# Fitting a minibinder to the helical face of YtcD

A protein surface that mixes oily side chains with charged ones poses a double problem: a partner has to cover the hydrocarbon without stranding the charges away from water. The site on YtcD, a putative bacterial helix-turn-helix transcriptional regulator, was such a surface. A 90-residue minibinder was varied against it, with a script choosing substitutions and applying them to the baseline, the best design so far.

Target sequence: MSKKILKKSRESYERLEQVIGCKWSVSVLEAIRMGINRPGALERSIEGISAKILSERLRKLTAYGLLDKHAFAEVPPRTEYVLTKTGESLVEIISRIQELDKEIHEAQ

Starting binder: SEEEIQEGYARQIKDVMRNAESKEAIERLEEIGVKAAEEGYLLIFLEAQKRAYERMPMTPRQKLRFLLIDLRVLLRVLKREAERRARRAR

Here is the predicted structure of the unmutated complex.
């Protein structure tokens, strides 16, 4: 029972990542929760991500309902992303899974 | 108020956790989470769950059981939100 439950938890986490689109999606959401909400700042804060990949991730996460995009009519135009309520819930669950995974590995 | 809502969920979660090993208790917790999500209170539900954890001796395995349930609730919410956004894009 217990080992099966732990395996199911990890599989559910992996499936969720596949559903929301890929490598770096969680990093993008976490950075936005921390207040890093502009594409340029996100690119600098997330190691290894390219501008092309970041743009694609932001588009997908918005389409899935995890982010809202806010465009400001400045010169040059400014764009910011914020978590939706669903996005906040996702990041919270992911954070708890990550903390628990550390606890389990440290207990071994 | 949000405090009253959180306390309501905390009571429901505690009742479920007293019978944490039963299949019925797991199904009940998922129902509570789905109702919270339908009412826009999923974050409040998650906080109530965290507080319930802190008051009870729980193994890492027990905590993972409840996180799995939370993930299933979230996947339902994601599907509904994606469908709603698709309708707006038409």
């Amino acid at each position: 029972m217990s080992k099966k439950i732990l395996k199911k938890s990890r599989e559910s986490y992996e499936r969720l990542e596949q559903v929301i689109g890929c490598k770096w999606s969680v990093s993008v959401l976490e950075a936005i929760r921390m207040g890093i909400n502009r594409p340029g700042a996100l690119e600098r804060s997330i190691e290894g991500i390219s501008a092309k990949i970041l743009s694609e991730r932001l588009r997908k996460l918005t389409a899935y309902g995890l982010l809202d995009k806010h465009a400001f009519a400045e010169v040059p135009p400014r764009t910011e992303y914020v978590l939706t309520k669903t996005g906040e819930s996702l990041v919270e669950i992911i954070s708890r899974i990550q903390e628990l995974d550390k606890e389990i590995h440290e207990a071994q | 108020s949000e405090e009253e809502i959180q306390e309501g969920y905390a009571r429901q979660i505690k009742d479920v956790m007293r019978n944490a090993e039963s299949k019925e208790a797991i199904e009940r917790l998922e129902e509570i989470g789905v109702k919270a999500a339908e009412e826009g209170y999923l974050l409040i539900f998650l906080e109530a769950q965290k507080r319930a954890y802190e008051r009870m001796p729980m193994t890492p395995r027990q905590k993972l059981r409840f996180l799995l349930i939370d993930l299933r609730v979230l996947l339902r919410v994601l599907k509904r939100e994606a469908e709603r956004r698709a309708r707006r894009a038409r």

All structures and binding effects described here, however believable, were computed rather than measured.

1. The first step was L46R/Q49K/R61P. In binder helix 3, L46 lay against target S89, E92 and I93, and Q49 grazed target R96, while R61 in helix 4 had no steady partner. With these substitutions in the sequence, predicted affinity was lower. No reliable binding mode emerged, perhaps because of added positive charge near target R96 or a proline in a helix.

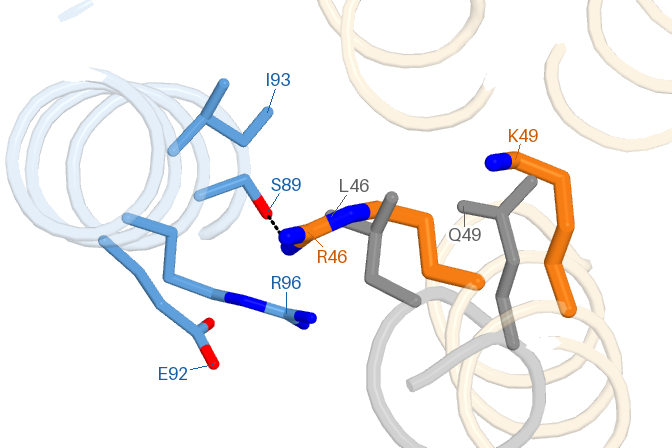
L46R and Q49K beside target S89, E92, I93 and R96, with old side chains gray, new ones orange and target residues blue. Here and below, any dashes link polar atoms that lie close in one sampled model; some don't hold up in repeat predictions, and the text doesn't count them.

2. Q49V/E81Y changed two marginal contacts, Q49 with target R96 and E81 with target Y64 and G65. When binding was modelled, the result was a loss relative to the baseline. The binder's placement became uncertain, which such light contacts did not explain.

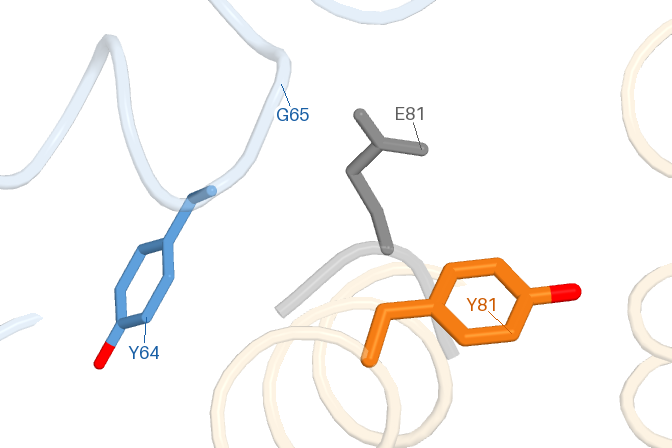
E81Y beside target Y64 and G65.

3. Q49D/L64N/R65L altered Q49 again, along with L64, which rested on target L100, and R65, which had no regular contact. The variant's affinity was estimated to be lower than the baseline's. It found no clear position, possibly because polar asparagine was a poor match for the target's leucine.

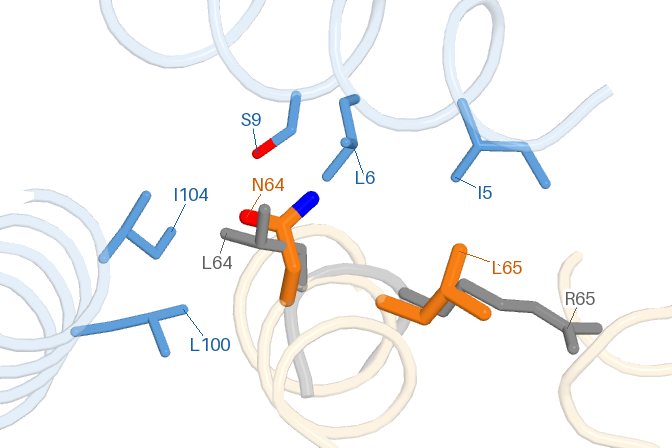
L64N and R65L with target I5, L6, S9, L100 and I104.

4. Y53E/D70A replaced a tyrosine with no steady partner and an aspartate pressed against target I93. Set against the baseline, this variant was predicted to be a stronger binder, and both substitutions were kept. E53 formed a salt bridge with target R96, while A70 only brushed I93. Binder K50 also paired with target E92, and helix 3 lost packing on target S89. Either the new charge pairs or the removal of a carboxylate from an oily surface could have helped.

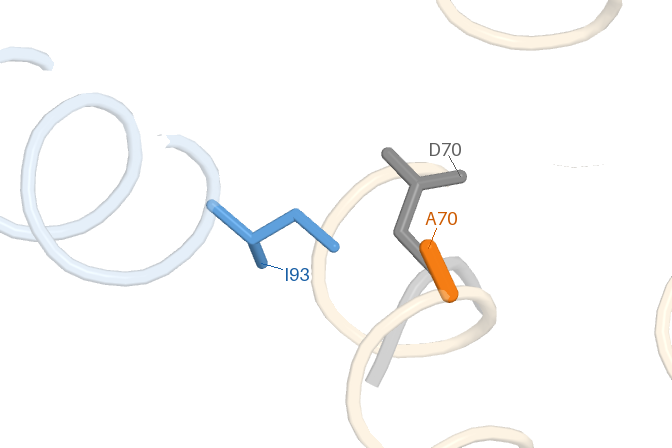
D70A next to target I93.

5. In the new baseline, P60F/L75Y/A82L enlarged three residues: P60 on target E103 and I104, L75 on target L16, and A82 on target Y64. Once these were in place, computed affinity fell sharply. No dependable complex formed, suggesting too much bulk at one or more positions.

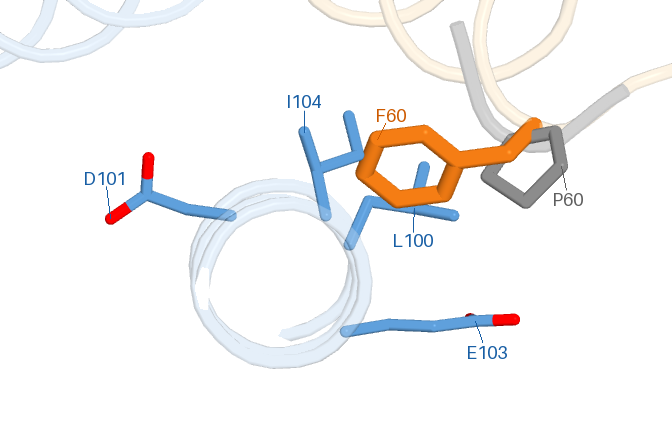
P60F laid onto the earlier design's pose, with target L100, D101, E103 and I104.

6. P60E/R61E/L64F revisited P60 and also changed R61, then touching target M1 and I5, and L64, now against target I97 and I104. The binding prediction showed a large loss relative to the baseline. The binder could not be placed with confidence. Its new glutamates may have repelled target D101 and E103, or the phenyl ring may have fitted badly.

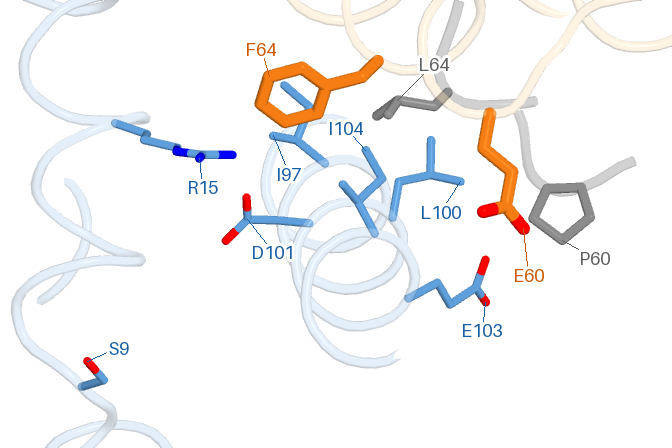
L64F and P60E with target residues including I97, D101, E103 and I104.

7. L43N/L46Q put amides in place of L43, which leaned on target K85 and T86, and L46, by now only skimming target S89 and I93. Affinity was estimated to be far below the baseline's. No settled arrangement appeared, hinting that one or both leucines supported the interface or the binder's own fold.

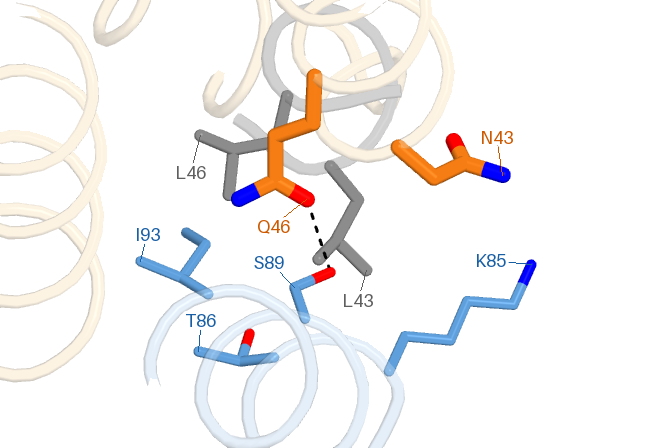
L43N and L46Q with target K85, T86, S89 and I93.

8. E53D/L64D/L78K shortened the acid paired with target R96 and put charges at L64, on target I97 and I104, and L78, on target L66. Compared with the baseline, the variant was modelled as a much weaker binder. Its position was unresolved, plausibly because burying charges against hydrocarbon is costly.

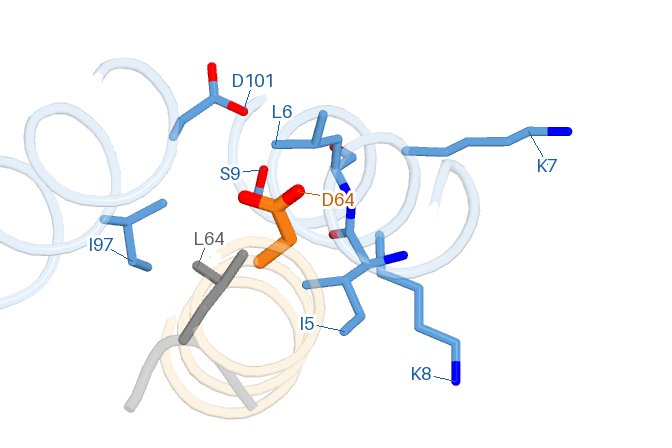
L64D laid onto the earlier design's pose, with target I5 through S9, I97 and D101.

9. L43D/L67T/L78Y replaced the leucines at 43, on target K85 and T86, at 67, on target R96 and I97, and at 78, on target L66. With this trio in the sequence, expected affinity was far lower. There was no trustworthy complex to inspect, but lost hydrophobic packing was a likely cause.

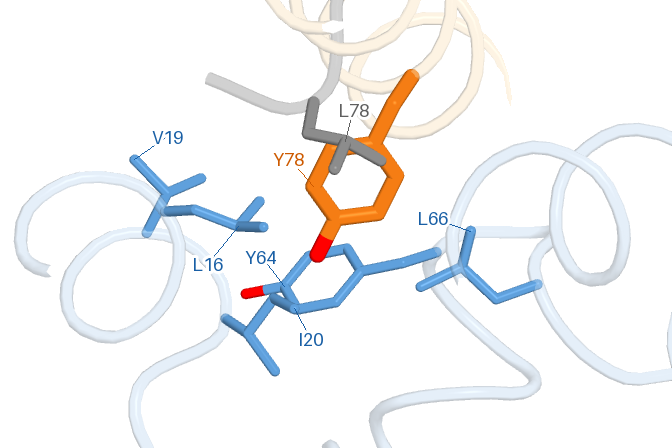
L78Y among target L16, V19, I20, Y64 and L66.

10. K63M/A82F changed a lysine lying on target L100 and the alanine against target Y64. Modelled binding came out as a heavy loss against the baseline, with no clear docking position. As in step 5, a bigger residue at 82 may have crowded target Y64, though neither step isolated it.

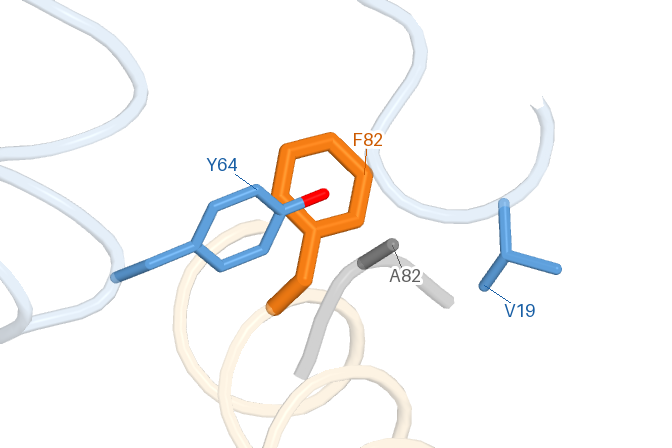
A82F beside target V19 and Y64.

11. E53I/L67V/E81F replaced the salt-bridge partner of target R96, the leucine on target R96 and I97, and the glutamate grazing target Y64. The estimated affinity was much lower than the baseline's. The binding mode was uncertain. Isoleucine could not keep the charge pair, and the shorter valine may have left a gap.

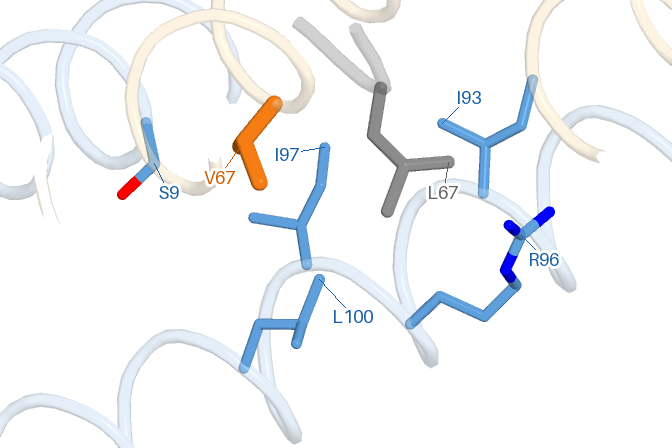
L67V laid onto the earlier design's pose, with target S9, I93, R96, I97 and L100.

12. K63L/L75R/L78V altered residues resting on target L100, L16 and L66, respectively. Next to the baseline, this variant was predicted to bind far more weakly. It had no convincing placement, perhaps because arginine brought charge to an oily patch or valine reached less far than leucine.

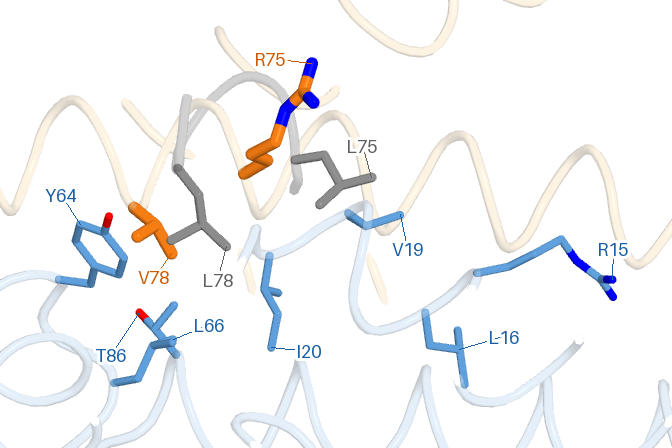
L78V and L75R with target residues including R15, L16, Y64 and L66.

13. D15E/K79E/E81R changed D15, which had no steady target contact, and reversed the charges of K79 and E81, which lightly touched target V19 and Y64, respectively. Once these substitutions were made, predicted affinity was higher, and all three joined the baseline. E79 formed a salt bridge with target R15 and packed against V19. R81 lay on target Y64 and hydrogen-bonded to its backbone. Binder E15 still had no partner, so the reversals were the likelier contributors.

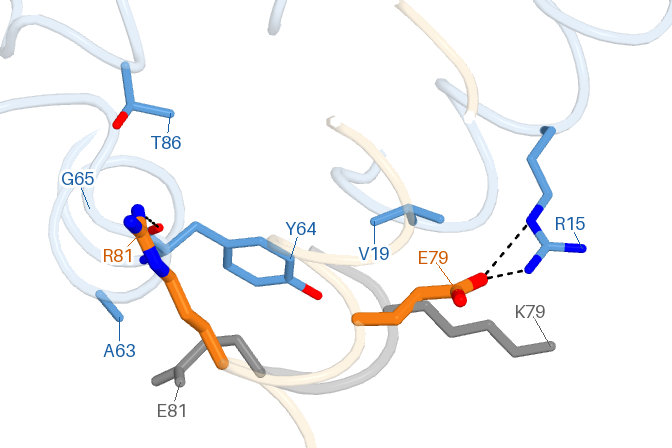
E81R and K79E with target residues including R15, V19 and Y64.

14. A20L/L68Y/L71V changed a loop alanine with no steady contact, L68 on target K8 and S9, and L71 on target S12 and I97. The computed binding result was a gain, making this the baseline. The binder shifted, with Y68 covering target L16, V19 and I97 and V71 meeting target I20, L90 and I93, while L20 made no lasting contact. Binder R72 reached target I20, and E79 settled on target Y64. The larger ring and smaller valine may together have seated helix 4 better on the hydrophobic surface.

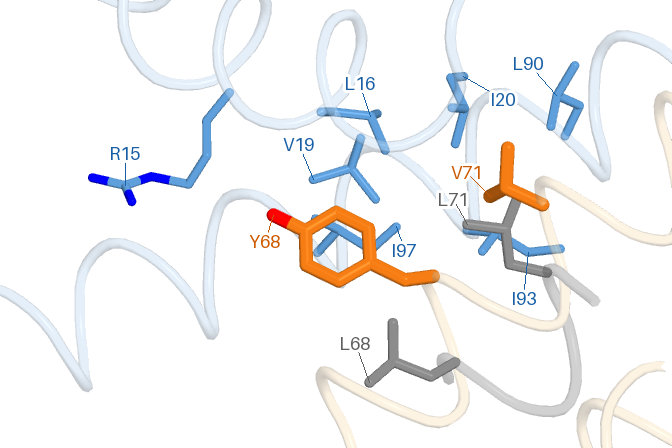
L68Y and L71V with target R15, L16, V19, I20, L90, I93 and I97.

15. L67E/L75F/L78M changed L67, on target I93, R96 and I97, and L78, on target Y64, L66 and T86, plus L75, now only skimming target I20, Y64, L66 and L90. Affinity was estimated to be lower than the baseline's. Yet E67 kept its neighbours and added a salt bridge to target R96, and F75 packed broadly, reaching target S25 and L61. M78 traded target L66 for G65. The cost of holding a carboxylate against isoleucines may have outweighed the added contacts.

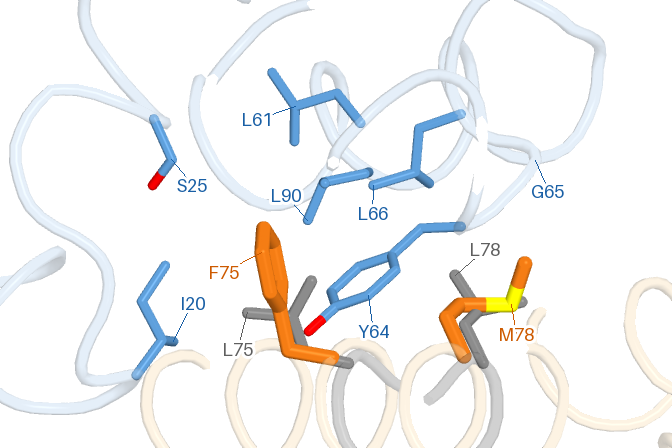
L75F and L78M with target I20, S25, L61, Y64, G65, L66 and L90.

16. R61E/V71L/E79D changed R61, now on target I104, V71, on target I20, L90 and I93, and E79, on target Y64. Set against the baseline, the variant was a much weaker binder in the prediction. The binder moved, E61 had no steady partner, and L71 met target Y13, L16 and I93. D79 paired with target R15 and hydrogen-bonded to Y64, but binder Y68 and R72 lost target V19 and I20. The restored leucine may have pushed the helix out of its seat.

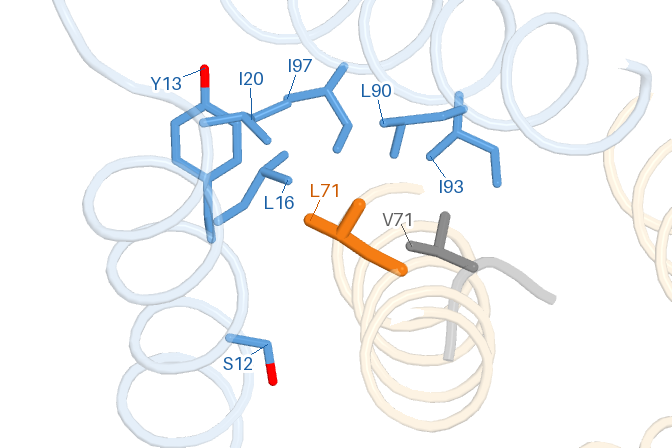
V71L with target S12, Y13, L16, I20, L90, I93 and I97.

The best design came from step 14. It carried D15E/A20L/Y53E/L68Y/D70A/L71V/K79E/E81R and was predicted to bind far better than the start, with a confidently modelled interface.

Final binder: SEEEIQEGYARQIKEVMRNLESKEAIERLEEIGVKAAEEGYLLIFLEAQKRAEERMPMTPRQKLRFLYIAVRVLLRVLERRAERRARRAR

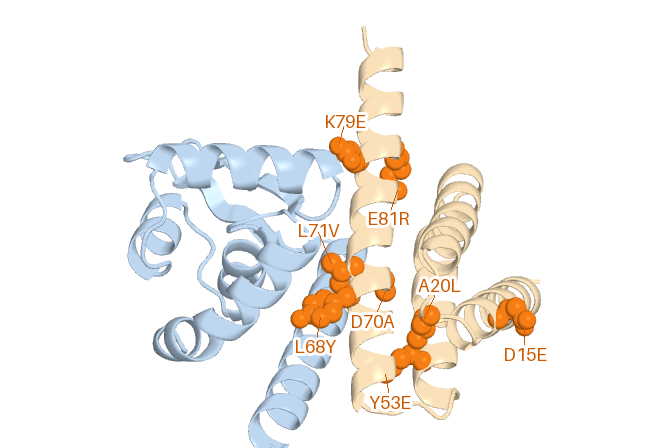
The whole final complex, with the target pale blue, the binder pale orange and side chains that differ from the start as orange spheres.

Against YtcD, the predictions favored a hydrophobic stripe along binder helix 4. Leucines at 64, 67, 74 and 78 covered the target from I104 through I97, I93 and L90 to L66. Tyrosine at 68, together with the compact valine at 71, extended that cover over target L16, V19 and I20. In helix 3, L43 supplied packing on target K85 and T86.

Charges were favored at the edges, where binder E53 and K50 paired with target R96 and E92, and glutamate at 79 and arginine at 81 suited the area around target R15 and Y64. Alanine sufficed at binder positions 70 and 82. The predictions disfavored variants that made the interface leucines polar or charged, or put bulky residues at 60 and 82. Since substitutions always came in groups, these preferences were inferred from combinations. Overall, the predictions favored a well-fitted oily core, and an extra salt bridge did not make up for disturbing it.